Designing a minibinder for a Pseudoalteromonas hydrolase domain

The target is a Pseudoalteromonas protein with a BAAT/acyl-CoA thioester hydrolase C-terminal domain, and the sequence used here may cover just one domain. The binder is a minibinder of 73 residues.

Target sequence: MLQINSNCVAVFGFSKGAELALLLGSHFDSINHVVAVMPSHVTWNAVKTVSDKSSWTLKNQPLAHISAPLFSWQMQKGNVTGEFTPAFEEALAKATELEVEQARIPVDKNTGPVLLVSAKQDEIWPSYDMANEVMKYLEKKEYGYTYEHIALEGSHYGFNKNTLSQVNAFLKASLLEKCK

Starting binder: MKVALIQGPDEEELVPDDDDDDDDDPLRIYIIDLDEDGDLPLNGAVRSIPSSAFEDADGQISLDAAQRLIERL

Here is the predicted structure of the unmutated complex.
């Protein structure tokens, strides 16, 4: 199960929590099993402020981030329609390749299995496309641990008990293999 | 084994939040031990920690603080 007293810890995050889960796995060797549901491949701006700040700090320094501006036309449409994905898609399209790479979560630095779960019709942010970006990046880096992507049909909120069973199977297989 | 489950208030479907507390924290970390069969018992969280406990002075979430909280639990 856990090695000794330290370091076979799984993190399991949703949406903004998936962003954090991927970051924790990427930056800390003690966290090595990651399940990220409705994930992002980049870090984003903080959600509780109108200032353009990173959501995250590491060693007291803000991480680079992509900004989805609160007052953009697409964001304002989302407040009416419930469809926010276009605002995030616009932010990514306007970012330069350098800005994207600077904000990229370095998932290849993780030292263990990664499971991504996304929604093809995600209305909150483009989790399917962003999960595919994580998968492409790990393939490019020849990531040496298991990495899988389950793409669900439907909404950002469509994670269900069947999907949870798949997550449980993933955790059991990877933990029994690596953390026994 | 510990699983740190991380969700915001809008993702309550996975871990039921009996705490209808009005906290505005964007995230909570729930510490869950796997059961004897190796399954994740989502209604069995032993602790939850709001993101205000691992924010820095600017209200940004500290990865260092979050990692330390997870490893201590």
């Amino acid at each position: 199960m856990l090695q000794i007293n330290s370091n076979c810890v799984a993190v399991f995050g949703f949406s903004k929590g998936a962003e954090l889960a991927l970051l924790l796995g990427s930056h800390f060797d003690s966290i090595n099993h990651v399940v990220a549901v409705m994930p992002s491949h980049v870090t984003w701006n903080a959600v509780k402020t109108v200032s353009d700040k990173s959501s995250w700090t590491l060693k007291n320094q803000p991480l680079a981030h992509i900004s989805a501006p609160l007052f953009s036309w697409q964001m304002q449409k989302g407040n009416v329609t419930g469809e926010f994905t276009p605002a995030f898609e616009e932010a990514l399209a306007k970012a330069t390749e350098l800005e994207v790479e600077q904000a990229r979560i370095p998932v290849d630095k993780n030292t263990g299995p990664v499971l991504l779960v996304s929604a093809k019709q995600d209305e909150i942010w483009p989790s399917y496309d962003m999960a595919n970006e994580v998968m492409k990046y790990l393939e490019k880096k020849e990531y040496g641990y298991t990495y899988e992507h389950i793409a669900l049909e439907g909404s950002h909120y469509g994670f269900n008990k069947n999907t949870l069973s798949q997550v449980n199977a993933f955790l059991k297989a990877s933990l029994l293999e690596k953390c026994k | 084994m510990k699983v740190a489950l991380i969700q915001g208030p809008d993702e309550e479907e996975l871990v039921p939040d009996d705490d209808d507390d009005d906290d505005d924290d964007p995230l909570r970390i729930y510490i869950i031990d796997l059961d004897e069969d190796g399954d994740l018992p989502l209604n069995g969280a032993v602790r939850s920690i709001p993101s205000s406990a691992f924010e820095d002075a600017d209200g940004q979430i500290s990865l260092d603080a979050a990692q330390r909280l997870i490893e201590r639990l």

The site on the target includes a strand running from V9 to F14, a helix bearing G17, L20 and L23, and the neighbouring F28. Around these lie a long loop containing K48, K53, W56 and T57, and another helix bearing N168 and K172.

All structures here are computed, and every change in binding reflects a prediction about the interface rather than a measurement. Each design makes substitutions in the reference, meaning the best binder so far, and is compared with it.

1. Problem: What does Q67Y do to the binder's predicted affinity? Solution: Nothing meaningful, so the reference stays. In the binder's helix, Q67 rests against target F28 and hydrogen bonds to target S30. Tyrosine keeps both interactions and also reaches target I31, but binder E71 loses its hold on S30. The gain and loss may cancel.

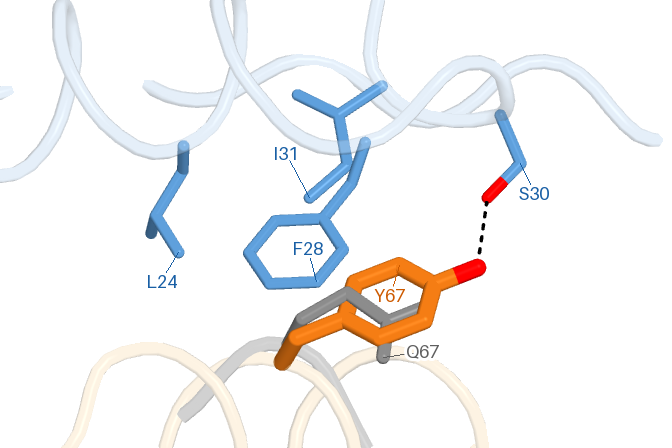
Q67Y near target F28, S30 and I31, with the old side chain in gray, the new one in orange and target residues in blue. The close-ups each come from a single predicted structure, whose polar contacts are dashed; the discussion ignores those that don't recur across predictions.

2. Problem: True or false: I6K strengthens predicted binding. Solution: False; modelled binding gets weaker, and the substitution is dropped. I6, on the binder's first strand, forms backbone hydrogen bonds with target F12 and F14 and nestles against target G17, L20 and A21. Lysine only grazes the target, those bonds disappear, and the binder shifts position. A charged side chain probably fits poorly in this nonpolar spot.

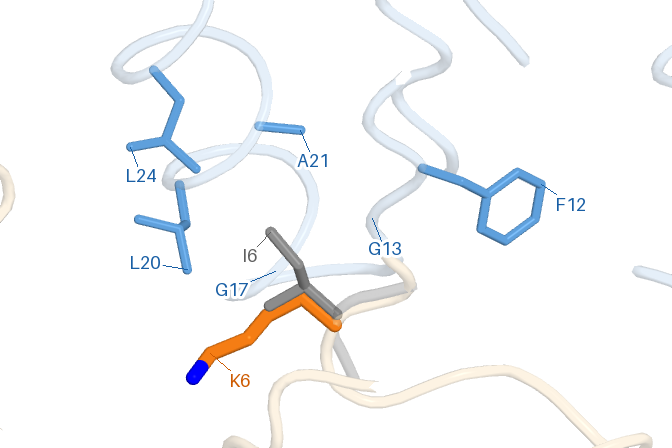
I6K with target F12, G17, L20 and A21.

3. Problem: Is the E11M version a better binder than the reference? Solution: No, they are predicted to be on par, and E11 stays. This binder loop residue lies against target F14 as either glutamate or methionine. Both can offer a flexible carbon chain to an aromatic ring, which may explain why the charge matters little.

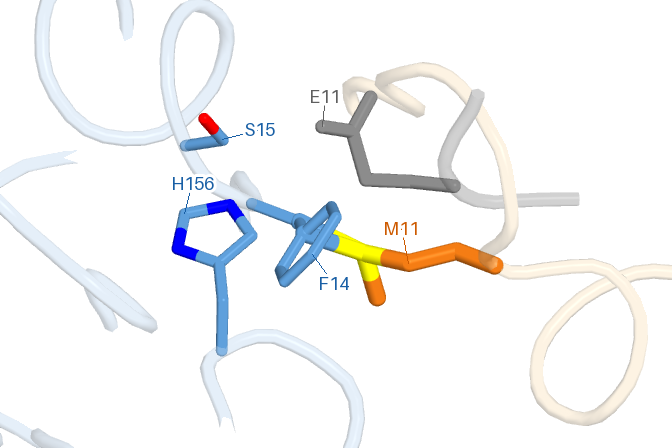
E11M beside target F14, S15 and H156.

4. Problem: Can D39N+D56N+A57P+Q67E out-bind the reference? Solution: No, the prediction is a tie, and none is kept. In the binder's loops, N39 gives up the aspartate's salt bridge to target K172, and N56 gives up a hydrogen bond to target T57. Position 57 has no lasting contact either way, while E67 meets target F28 and S30 as glutamine does. The contacts do not explain why the losses cost so little.

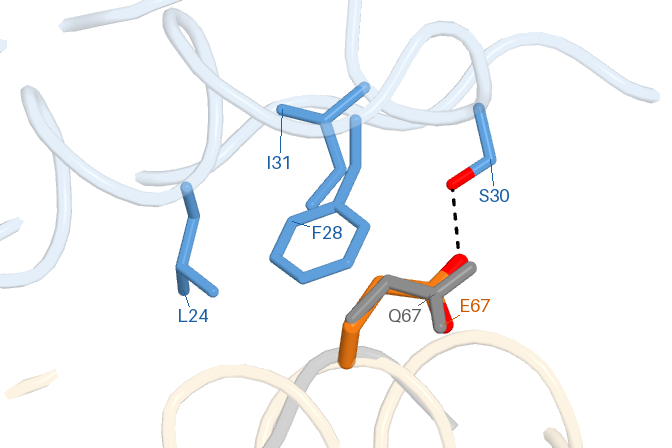
Q67E with target F28, S30 and I31.

5. Problem: What does Q60N do to predicted affinity? Solution: It holds steady, and the reference is unchanged. Binder Q60, in a loop, leans on target K53 and T57 and hydrogen bonds to the backbone of target S54. The shorter asparagine still touches T57 but bonds to K53 instead, apparently an even trade.

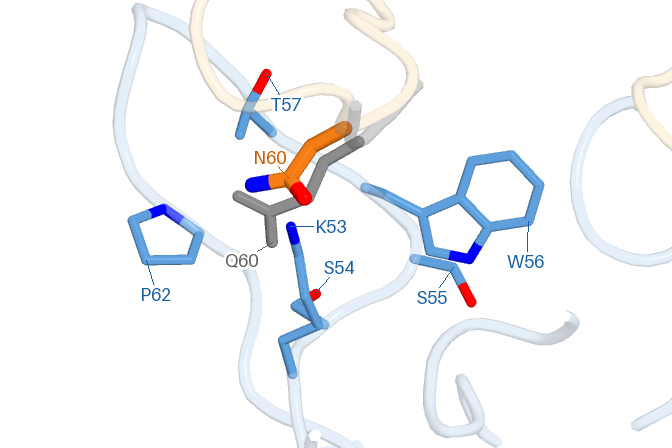
Q60N alongside target K53, S54 and T57.

6. Problem: True or false: L63N strengthens predicted binding. Solution: False; computed binding is essentially unchanged, so leucine stays. In the binder's helix, L63 sits among target L23, F28, W56 and L58, and pairs its backbone with target T57. Asparagine loses W56 and L58 but adds a hydrogen bond to the T57 backbone. That bond, or a new salt bridge from binder D58 to target K53, may offset the lost nonpolar contact.

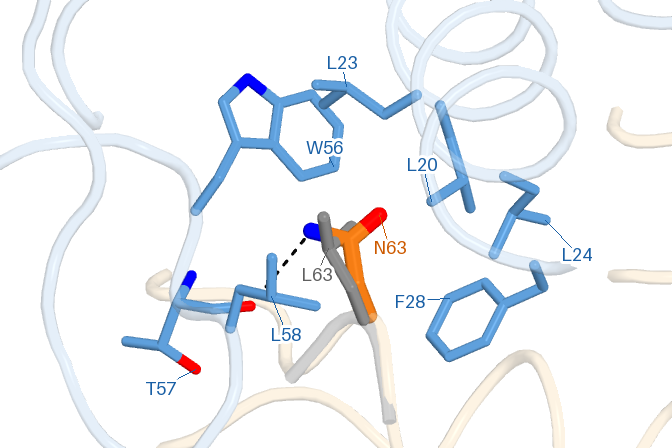
L63N among target L23, F28, W56, T57 and L58.

7. Problem: Is A4P+L27A+D56N+I70R a better binder than the reference? Solution: No, it is predicted to be poorer and is set aside. Proline has no backbone NH to donate, and P4 loses the first strand's pairing with target A10 and F12. On the second strand, L27 touches target K16, G17, L20 and W56, whereas alanine reaches only K16. N56 lets go of target T57, and R70, in the helix, gains contacts with target S30 and I31 that isoleucine lacks. The binder also shifts. Broken pairing and lost bulk are plausible causes, but no substitution can be singled out.

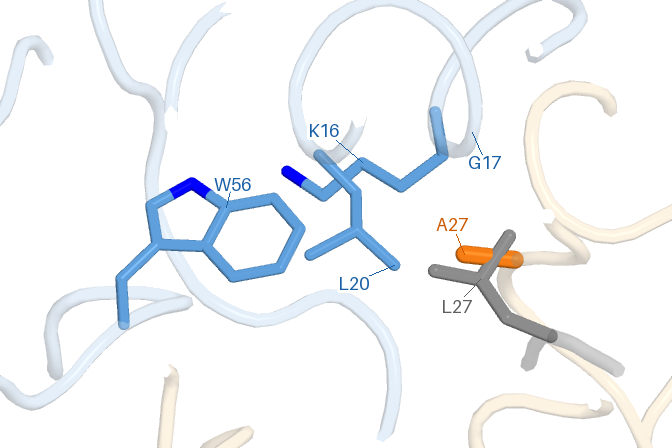
L27A facing target K16, G17, L20 and W56.

8. Problem: Can L63I out-bind the reference? Solution: Yes, in the prediction it can, and it becomes the new reference. Isoleucine keeps leucine's contacts with target L23, F28, W56, T57 and L58, and adds L20 and H27. Binder D64 also settles against F28 and L58. Since polar asparagine ties with leucine here, the gain probably reflects shape more than greasiness, with isoleucine's branching fitting the pocket better.

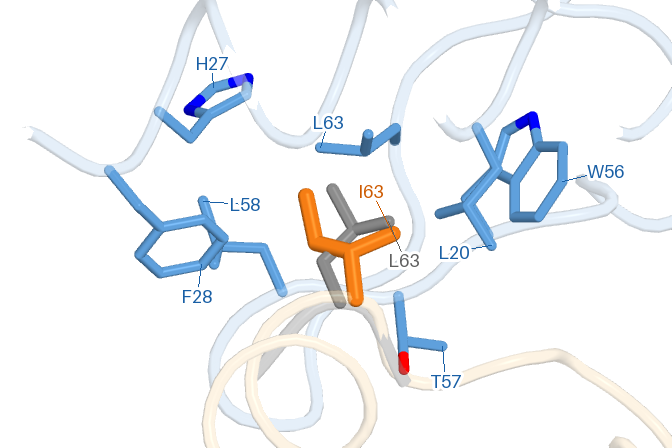
L63I among target L20, H27, F28, W56 and L58.

9. Problem: What does D25A+P26V+N43G+Q67L do to predicted affinity? Solution: It raises it, and all four substitutions pass into the reference. In a binder loop, V26 keeps proline's contact with target K48 and adds target V47. Loop positions 25 and 43 have no lasting contact before or after, and L67 touches target F28 and I31, just as Q67 does in the outgoing reference. Elsewhere, binder E13 gains target F14 and Y157, and binder L14 gains target F12. Valine's extra reach may help, but this design cannot apportion the credit.

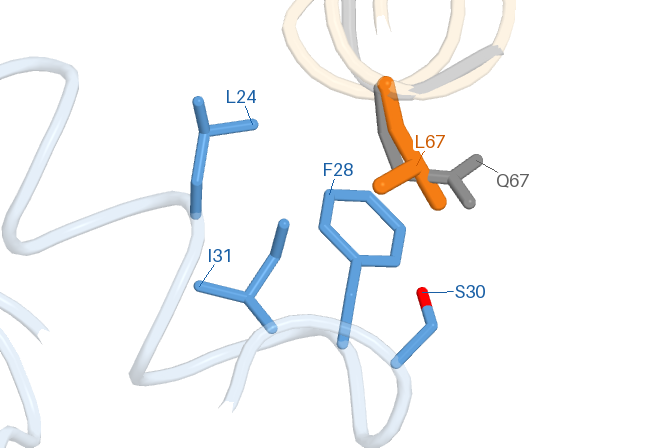
Q67L near target F28, S30 and I31.

10. Problem: True or false: D39N strengthens predicted binding. Solution: False; the model has binding weaken, so D39 stays. Binder D39 forms a salt bridge with target K172, while neutral asparagine only brushes K172 and N168. Losing the charge pair is the likely cost. The same substitution is part of the tie in design 4, so its effect may depend on the rest of the binder.

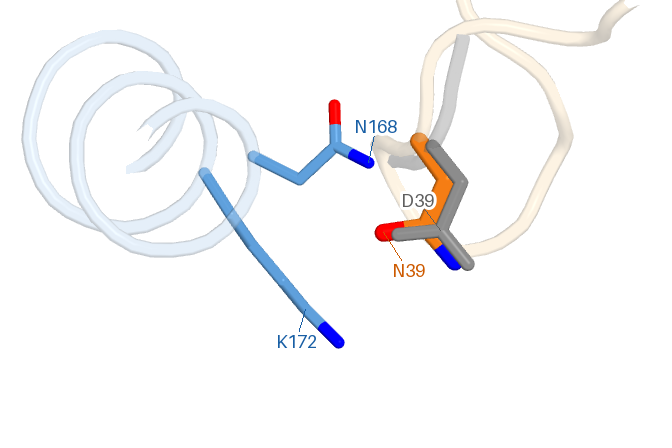
D39N beside target N168 and K172.

11. Problem: Is the D33L version a better binder than the reference? Solution: No, their predicted binding is comparable, and D33 remains. This position on the binder's second strand makes no sustained target contact with either side chain. A nonpolar residue presumably adds little when it has no target surface to cover.

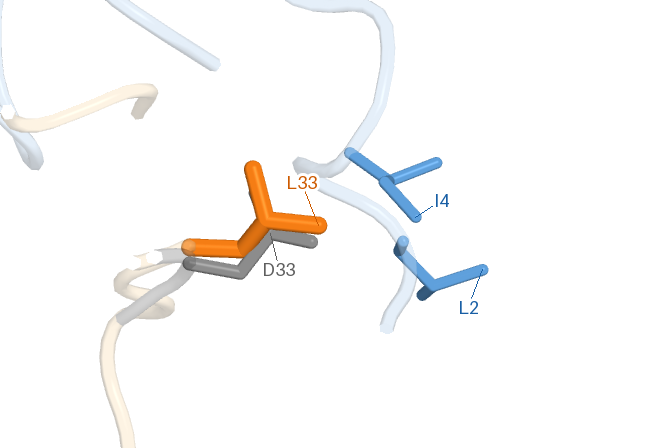
D33L with target L2 and I4.

12. Problem: Can E55R out-bind the reference? Solution: No, it is predicted to fall short and is discarded. In the reference, binder loop residue E55 forms a salt bridge with target K48. Arginine holds no lasting contact, and binder D24 and V26 lose their contacts with K48 too. Placing a positive charge beside this lysine probably turns attraction into repulsion.

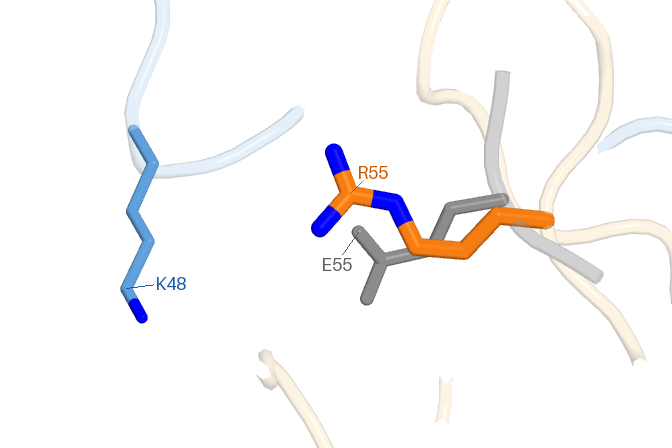
E55R beside target K48.

13. Problem: What does L67Q do to predicted affinity? Solution: Very little, so the reference keeps leucine. The restored glutamine still touches target F28, and swaps contact with target I31 for a hydrogen bond to target S30. Either chemistry seems acceptable here, which suggests that the gain in design 9 comes mainly from its other substitutions.

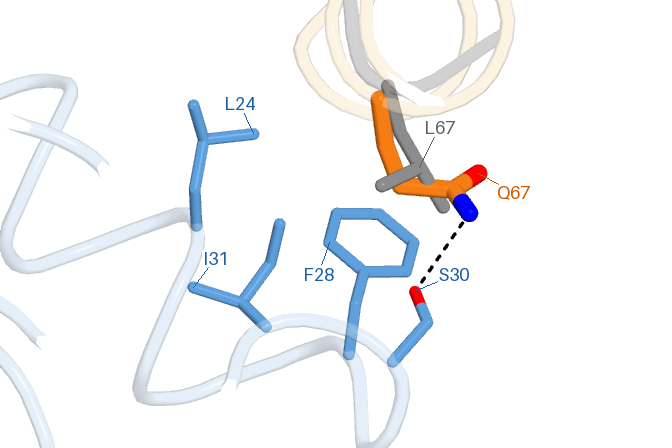
L67Q near target F28, S30 and I31.

14. Problem: True or false: D18P strengthens predicted binding. Solution: True, modelled binding improves, and this design becomes the reference. Neither side chain at this binder loop position keeps contact with the target, and the only change elsewhere is that binder E13 leaves target Y157. The contacts do not explain the gain. Proline might stiffen this aspartate-rich loop or ease its crowding of negative charge.

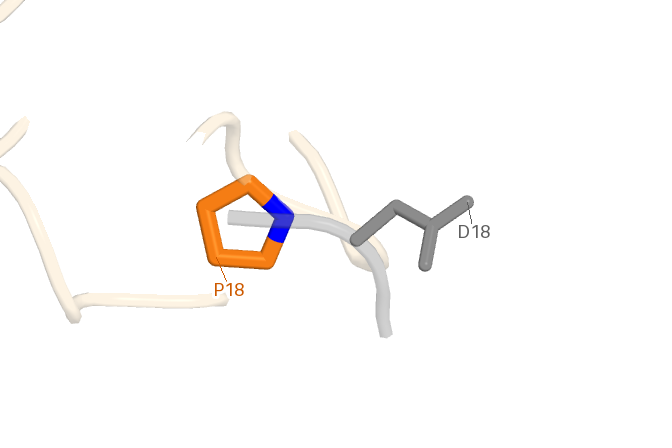
D18P, with no target residue close enough to be drawn.

15. Problem: Is the L40I version a better binder than the reference? Solution: No, it is computed to bind less well, so L40 stays. In this binder loop, both side chains lie against target F12 and L171, and the backbone hydrogen bond to target N168 persists. These contacts leave the drop unexplained, though branching closer to the backbone may suit the loop less well.

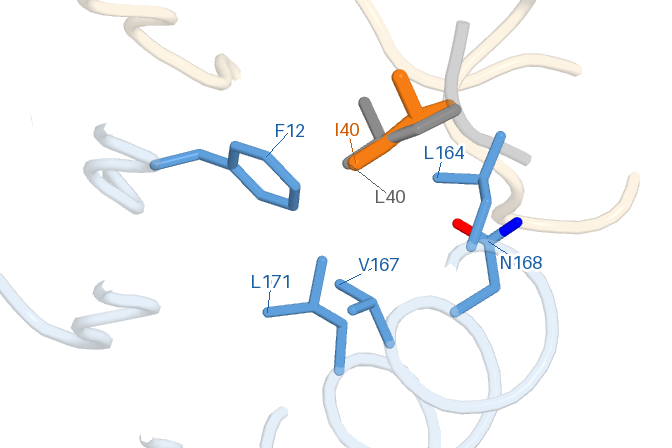
L40I among target F12, N168 and L171.

16. Problem: Can E11D+E13G+L14F+L67E out-bind the reference? Solution: No, its predicted binding is weaker, and it is not kept. Binder D11 still touches target F14, but G13 loses the glutamate's contact with that ring. Binder L14 lies against target F12, G13 and F14, whereas phenylalanine in its place meets target F159 and L164. E67 keeps target F28 and trades I31 for a hydrogen bond to S30. Uncovering the target's strand may be the cost, though these substitutions cannot be judged separately.

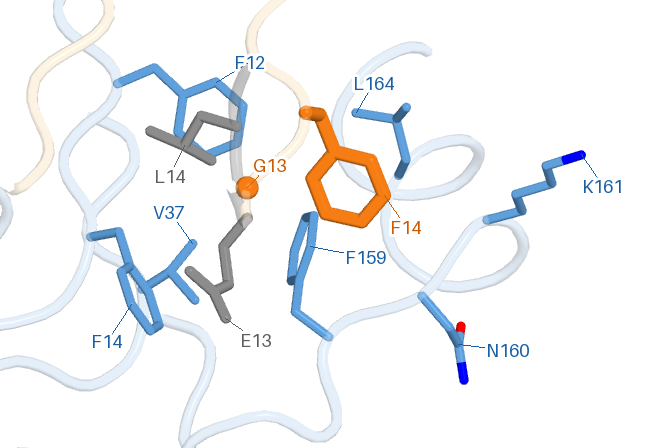
L14F+E13G with target F12, F14, F159 and L164.

The best binder overall is design 14, which carries D18P+D25A+P26V+N43G+L63I+Q67L. It is predicted to bind far better than the starting binder, and its interface is modelled with confidence.

Final binder: MKVALIQGPDEEELVPDPDDDDDDAVLRIYIIDLDEDGDLPLGGAVRSIPSSAFEDADGQISIDAALRLIERL

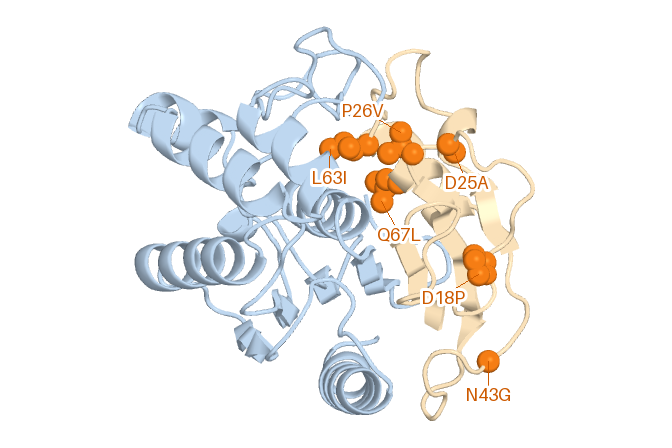
The final complex, with the target in pale blue, the binder in pale orange and side chains that differ from the start as orange spheres.

So what does this target want? The predictions favor a binder strand that pairs through K2, A4 and I6 with the target's backbone from C8 to F14, while binder I61 and I63 pair with the target's loop around T57. They favor nonpolar side chains at binder I6 and L27, beside target G17 and L20, and isoleucine at 63 in the pocket around target F28 and W56. Near target F12, leucine is preferred to isoleucine at binder position 40, and leucine at 14 appears worth keeping. At the edges, acidic binder residues D39 and E55 suit target K172 and K48.

Away from the interface, proline is favored at binder position 18, while A25, V26 and G43 are supported only as a group. Binder positions 11, 33, 60 and 67 tolerate the single substitutions tried. The predictions argue against lysine at 6, a positive charge at 55 and removing the charge at 39. With less certainty, since these changes come only in combination, they also discourage proline in the pairing strand, a small side chain at 27, and glycine at 13 with phenylalanine at 14.